Client: The target is the PTS system glucose-specific EIIA component from Borreliella burgdorferi.

Target sequence: MGFLDFFKKTATLDLIAPISGKVMSIDKVPDEAFAEKIVGDGIAILPTSNELLAPCDGKIGKIFKTNHAFSLETKEGVEIFVHFGINTLNLNGKGFTRVAEEGINVKQGEVIIRLDLEYLKEHSESVITPVVIANSDEVSSIEYSFGRLENDSEYILSSSTVLTEEIRHKISQTKPVIAGKDLVLRVKK

Starting nanobody, numbered sequentially along the chain: DVQLVESGGGLVQAGGSLRLSCAASGFTFSSYKLYWGRQAPGKGREWVSFITSSGSRTAYASSVKGRFTISRDNAKNTLYLQMNNLKPEDTALYYCAKFDLSDVELRISSWGQGTQVTVSS

In silico complex, binder last:
Amino acid sequence: MGFLDFFKKTATLDLIAPISGKVMSIDKVPDEAFAEKIVGDGIAILPTSNELLAPCDGKIGKIFKTNHAFSLETKEGVEIFVHFGINTLNLNGKGFTRVAEEGINVKQGEVIIRLDLEYLKEHSESVITPVVIANSDEVSSIEYSFGRLENDSEYILSSSTVLTEEIRHKISQTKPVIAGKDLVLRVKK
Amino acid sequence: DVQLVESGGGLVQAGGSLRLSCAASGFTFSSYKLYWGRQAPGKGREWVSFITSSGSRTAYASSVKGRFTISRDNAKNTLYLQMNNLKPEDTALYYCAKFDLSDVELRISSWGQGTQVTVSS
Repeated sequence: MGFLDFFKKTATLDLIAPISGKVMSIDKVPDEAFAEKIVGDGIAILPTSNELLAPCDGKIGKIFKTNHAFSLETKEGVEIFVHFGINTLNLNGKGFTRVAEEGINVKQGEVIIRLDLEYLKEHSESVITPVVIANSDEVSSIEYSFGRLENDSEYILSSSTVLTEEIRHKISQTKPVIAGKDLVLRVKK
Repeated sequence: DVQLVESGGGLVQAGGSLRLSCAASGFTFSSYKLYWGRQAPGKGREWVSFITSSGSRTAYASSVKGRFTISRDNAKNTLYLQMNNLKPEDTALYYCAKFDLSDVELRISSWGQGTQVTVSS
């Protein structure tokens, strides 16, 4: 670990998993707006838990009317967007309960939205949950953390990494992340 | 008031080309991601192409990759879509829009009147 690594760590923003589950590359999301990074750059989580947590400290910008998605803006101006499932707007809020309110400041790990995962698995087209940097063009770097490999090392890739078959295989082997505990994105403004 | 005005559509033979323009006013054009969408008769809305605020990154629907090119001129507040090797399946009303996170499902977006593209076989 060199001197530059020390400065990089103190200048970076860490996003902690807002929901537990298996981290996947964003291009596996069955919606082109997410998969092609139109909405933003990040990862997706195939969820195993029932709450969407704040991934870092920030101010809640928007909680969608149907309570399936929220945005969070950090003091550095990073805009984070968490969207539970695909086409889940069509459920008209069923399966979701709003806990936090728009415009309030939250700390990493605070509950924003509660959800009924069993109900949503049964009634949604997909429960895969994008977690993206909506203003990705305004940040200098993004790193993805896909969780830990069998040897317990974090599998972290730069957003510029070309995802080969070998890399995708490694991603498939990572352990699920735990909401409120495990890193999923690292951003440098 | 926000205005997005599409132009450049028309009737063209398959294999032909068209260039669409979208003139924008009433907002800070250079601050927004923009996209082209289309709607064929009797079909749902679909996104076609996307461009970041600076133009540094673009994306395309799989149906148009390699044939269409999105660009923007922030000095002229104008968005473009160059459409090459047009197919009858590209026949649709084309519209431009500024991207807002609340529009992520393409259901809330306020679309302009659009410009018709008709591709004859």

Consultant: Each effect reflects how a structure prediction rates the interface, so structures and outcomes alike are computed, not measured.

Client: What does p.Leu106Pro do in the binder's CDR3?

Consultant: Predicted binding is essentially unchanged. Neither leucine nor proline holds a lasting contact with the target here, which may explain the indifference. The starting design remains the incumbent, the best so far, on which each variant is built.

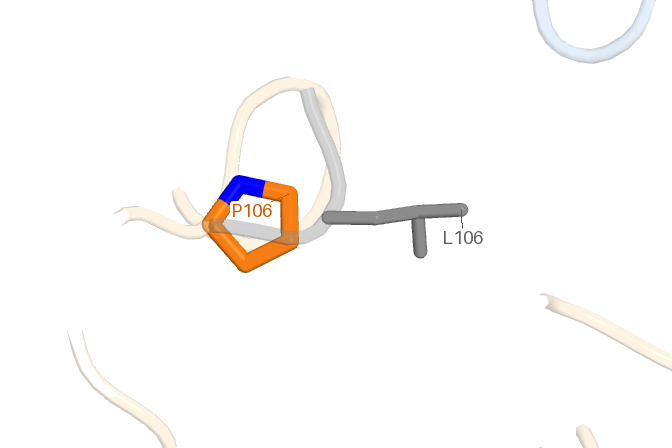
The p.Leu106Pro swap, old side chain gray and new orange, with no target residue (blue in close-ups) near enough to draw. The close-ups each come from a single predicted structure, whose polar contacts are dashed; the text follows the consensus of the predictions, so the two can differ.

Client: And p.Leu101Ile with p.Arg107Gly, both in CDR3?

Consultant: The pair is computed to be slightly unfavorable. Leu101 rests against target Phe81, and isoleucine keeps that contact while reaching target Val39. Glycine gives up Arg107's hydrogen bond to target Asn90. This variant alone cannot apportion the loss.

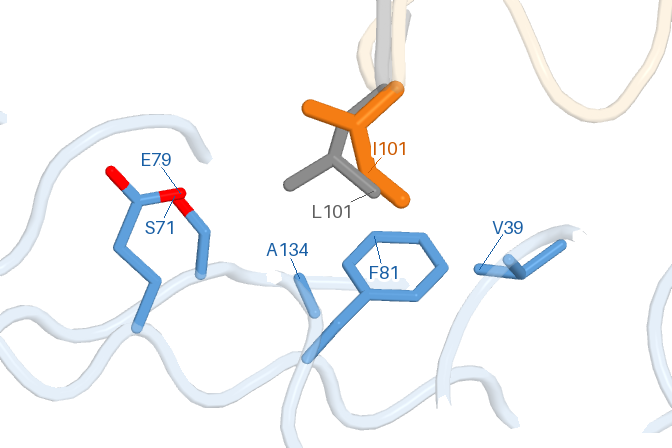
The p.Leu101Ile swap beside target Val39 and Phe81.

Client: What about p.Leu101Ile alone?

Consultant: It is predicted to weaken binding. Both side chains lie against target Phe81, so that contact doesn't explain the difference; perhaps isoleucine's branching near the backbone suits the loop less well. The previous pair's milder loss suggests that removing Arg107 is not its cause.

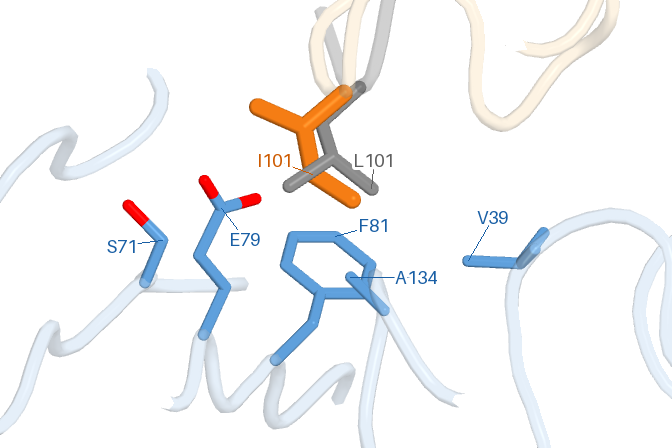
The p.Leu101Ile swap with target Phe81, Ser71 and Glu79.

Client: How about p.Lys33Val in CDR1 with p.Thr52Tyr in CDR2?

Consultant: The modelled interface deteriorates sharply, and the binder can no longer be placed reliably. In the incumbent, Lys33 hydrogen-bonds to the backbone of target Ile38, Val39 and Ala134, which valine's side chain cannot do. Thr52 sits against target Asp137, where tyrosine may be too bulky. Either swap could be responsible.

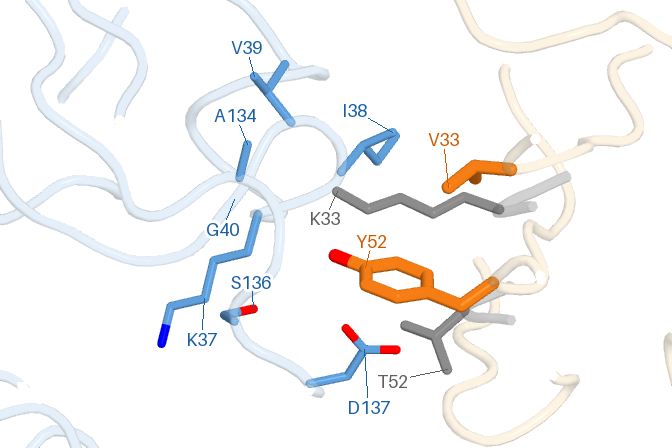
The p.Lys33Val and p.Thr52Tyr swaps with target Ile38, Val39, Ala134 and Asp137.

Client: What comes of p.Arg57His, p.Ser102Thr and p.Leu106Pro together?

Consultant: They are computed to be slightly favorable, and all three enter the incumbent. In CDR2, Arg57's hydrogen bond to the backbone of target Lys37 gives way to His57 bonding the backbone of target Glu36 and leaning on Lys37. Binder Ser54 and Ser56 gain hydrogen bonds to target Asp137. Position 102 still only grazes the target and 106 has no stable contact, so CDR2 is a plausible but unproven source of the gain.

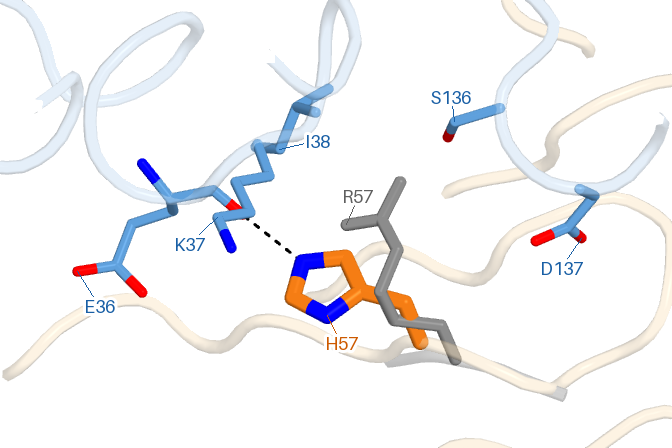
The p.Arg57His swap near target Glu36, Lys37 and Asp137.

Client: From there, p.Ser54Thr, p.His57Arg and p.Leu101Ile?

Consultant: This variant is predicted to weaken binding. Thr54 loses serine's hydrogen bonds to target Asp137, and binder Thr52 and Ser56 lose theirs too. Arg57 returns to the backbone of target Lys37, while Ile101 adds contacts with target Val39 and Ala134. The extra nonpolar contact apparently fails to offset the disrupted polar network.

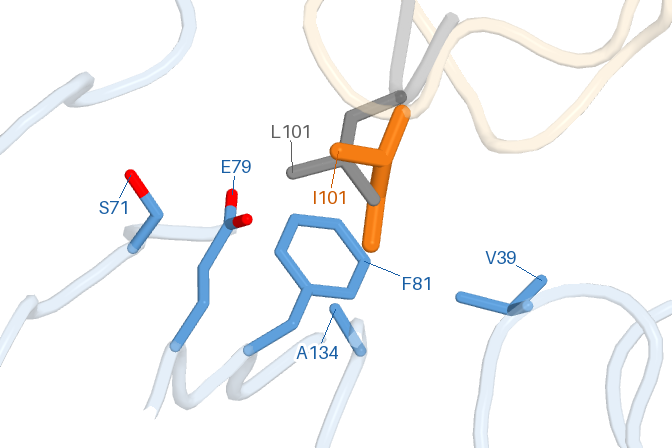
The p.Leu101Ile swap among target Val39, Phe81 and Ala134.

Client: What does p.Ser54Lys do in CDR2?

Consultant: The modelled interface improves, and Lys54 joins the incumbent. Serine's side-chain hydrogen bond to target Asp137 goes, but the backbone bond stays. Lysine lies along Asp137 and forms a salt bridge with target Glu138. A long, positive side chain seems well matched to this acidic helical patch.

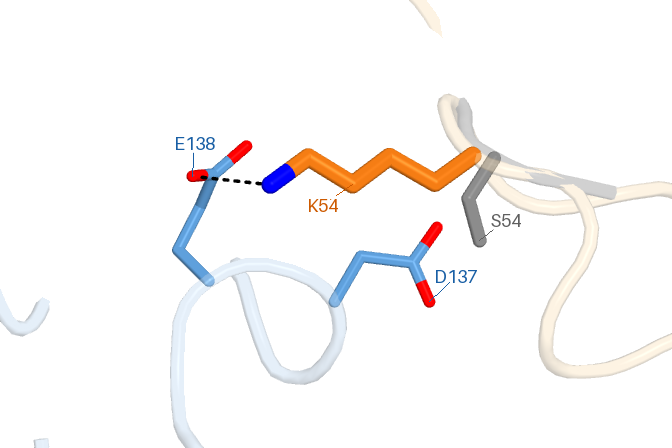
The p.Ser54Lys swap beside target Asp137 and Glu138.

Client: And p.Thr52Ser with p.Thr102Gly?

Consultant: Together they are predicted to strengthen binding, and both are carried forward. Ser52 hydrogen-bonds to target Asp137 just as threonine does. Thr102 brushes target Lys62 and Phe64, and glycine only Lys62. These contacts don't account for the gain, though smaller residues might let the loops settle more easily.

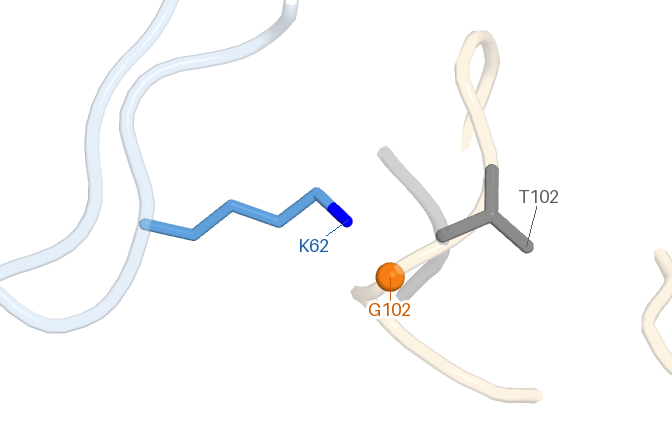
The p.Thr102Gly swap near target Lys62.

Client: How do p.Ser53Pro, p.Leu101Ile and p.Gly102Thr fare?

Consultant: The combination is computed to be about neutral, so the incumbent stays. Proline, lacking both a hydroxyl and a backbone NH, loses Ser53's hydrogen bonds to target Asp137. Ile101 touches target Phe64 as well as Phe81, and Thr102 skims target Lys62 and Phe64. Gains and losses may cancel.

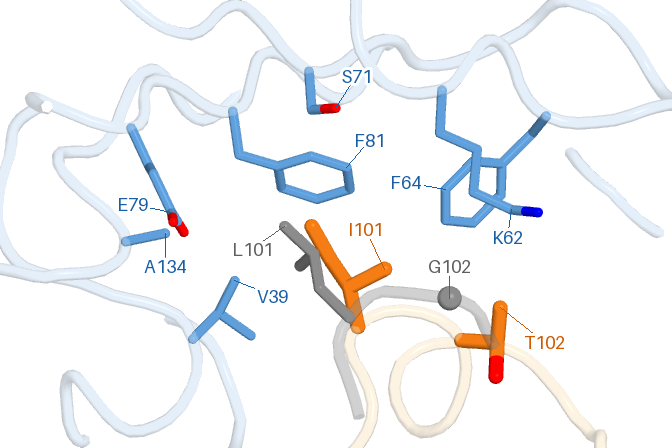
The p.Leu101Ile and p.Gly102Thr swaps with target Lys62, Phe64 and Phe81.

Client: What about p.Ser53Met, p.Ala59Lys and p.Gly102Gln?

Consultant: That set is computed to be strongly unfavorable. Lys59 forms a salt bridge with target Glu36, which alanine hardly reaches, but binder Lys54 loses its bridge to target Glu138. Met53 meets target Asn135 and keeps the backbone bond to target Asp137, without serine's side-chain bond. Gln102 makes only glancing contact. Larger residues may unsettle CDR2, although no single swap can be blamed.

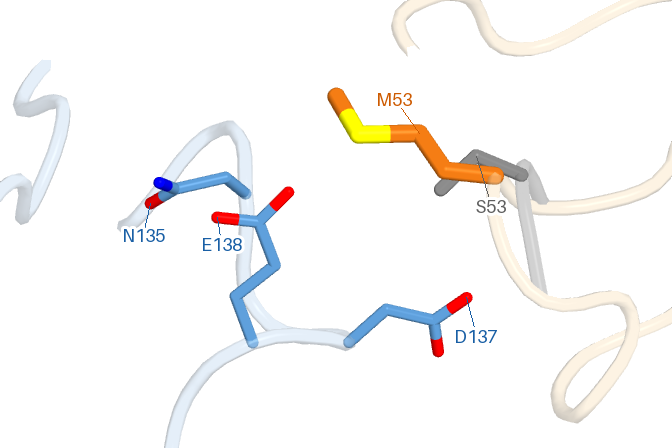
The p.Ser53Met swap near target Asn135, Asp137 and Glu138.

Client: And p.Leu101Ile by itself on this incumbent?

Consultant: The modelled interface probably deteriorates, so leucine stays. Isoleucine adds target Phe64 to the Phe81 contact, and binder Asp103 gains a salt bridge with target Lys62. However, framework Trp47 no longer nestles against target Glu32 and Glu36, and binder Phe99 leaves target Ile38. Local gains may come at the expense of fit elsewhere.

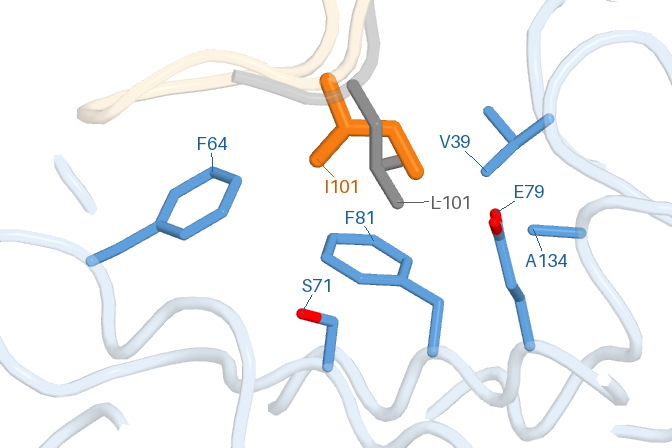
The p.Leu101Ile swap beside target Phe64 and Phe81.

Client: Suppose p.Lys54Thr accompanies p.Leu101Ile?

Consultant: Predicted binding holds about level, and the incumbent stands. Thr54 trades the salt bridge with target Glu138 for a side-chain hydrogen bond to target Asp137, while binder Ser53 loses its own. Ile101 again meets target Phe64 and Phe81. The bridge thus appears dispensable in some settings.

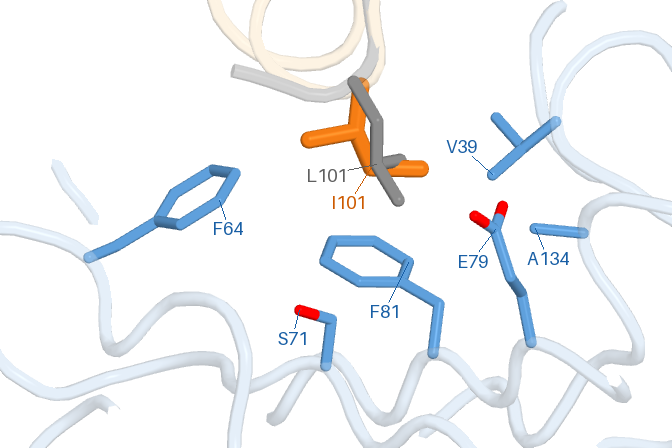
The p.Leu101Ile swap with target Val39, Phe64 and Phe81.

Client: And p.Lys54Thr with p.Gly102Thr?

Consultant: This pairing is predicted to weaken binding. CDR2 makes the same trade as in the previous variant, and Thr102 lightly touches target Phe64 where glycine brushes target Lys62. Threonine at 102 may be a burden, but each swap also appears in a neutral variant, so the cause is unresolved.

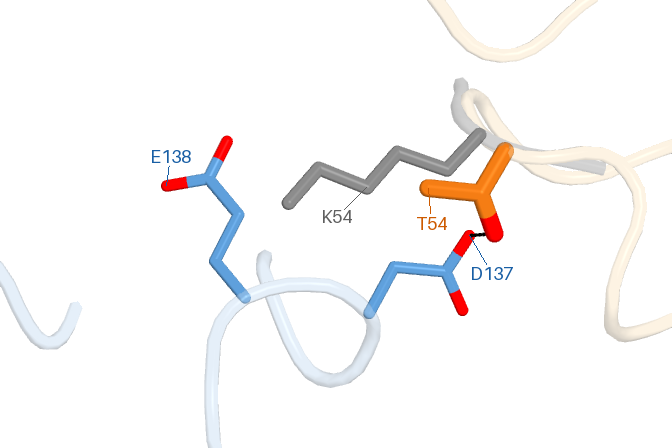
The p.Lys54Thr swap near target Asp137 and Glu138.

Client: What happens with p.Lys54Tyr?

Consultant: The modelled interface deteriorates. Tyrosine keeps the backbone bond to target Asp137 and lies against both it and Glu138, but cannot form lysine's salt bridge. Binder Ser53 also loses its side-chain bond to Asp137. Covering this acidic patch with a neutral ring seems less useful than complementing its charge.

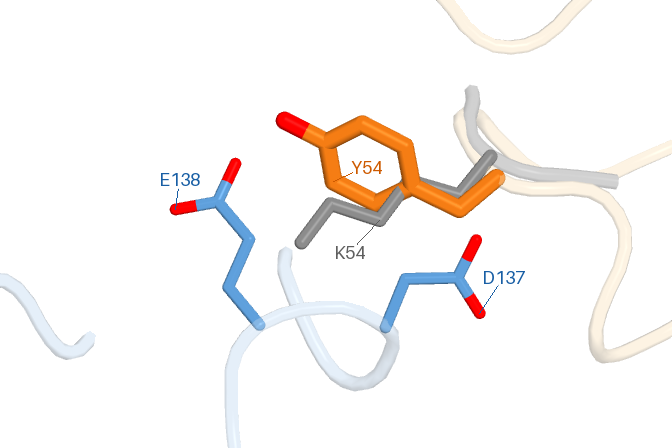
The p.Lys54Tyr swap beside target Asp137 and Glu138.

Client: How do p.Leu101Ile and p.Arg107Gly fare on this incumbent?

Consultant: They are computed to make little difference, and neither is kept. Isoleucine retains the contact with target Phe81. Arg107 has no persistent target partner in this incumbent, so glycine has little to disrupt.

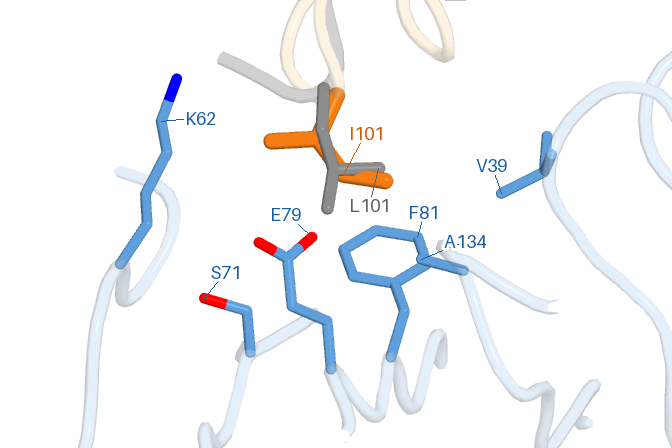
The p.Leu101Ile swap with target Val39, Lys62 and Phe81.

Client: Which design is best overall?

Consultant: The incumbent carrying p.Thr52Ser, p.Ser54Lys, p.Arg57His, p.Ser102Gly and p.Leu106Pro. Its modelled interface is confidently placed and greatly improved over the start.

Final sequence: DVQLVESGGGLVQAGGSLRLSCAASGFTFSSYKLYWGRQAPGKGREWVSFISSKGSHTAYASSVKGRFTISRDNAKNTLYLQMNNLKPEDTALYYCAKFDLGDVEPRISSWGQGTQVTVSS

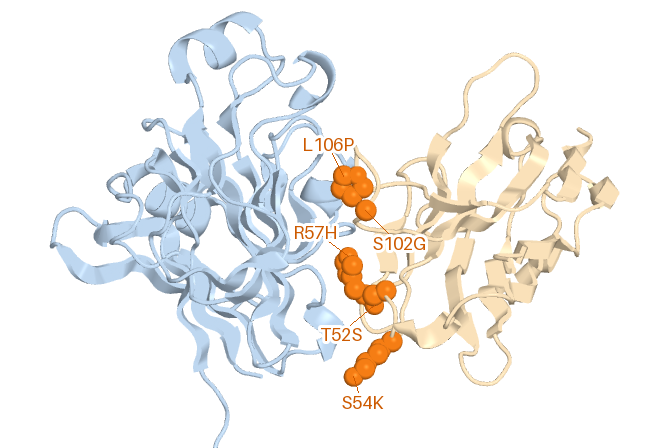
The whole final complex, target pale blue and binder pale orange, with side chains that differ from the start as orange spheres.

Client: So what does this target want from a binder?

Consultant: The predictions favor small hydrogen-bond donors around target Asp137, supplied by binder Ser52, Ser53 and Ser56, with a positive Lys54 reaching target Glu138. Binder Lys33 bonds to the backbone of target Ile38, Val39 and Ala134, and binder His57 to that of target Glu36.

Aromatic binder residues Trp47, Phe50 and Phe99 gather around target Ile38, though no variant tests them. In CDR3, nonpolar Leu101 and Pro106 cover target Phe81, with the proline also against target Val39, although it is neutral when introduced alone. Binder Val104 and Glu105 rest on target Leu89, and position 102 needs no side chain.

The predictions discourage tyrosine at binder position 54, isoleucine alone at 101, replacing Lys33 while enlarging 52, and enlarging 53, 59 and 102 together. Added contacts are no guarantee of a better modelled interface, particularly when the network around target Asp137 and Glu138 suffers.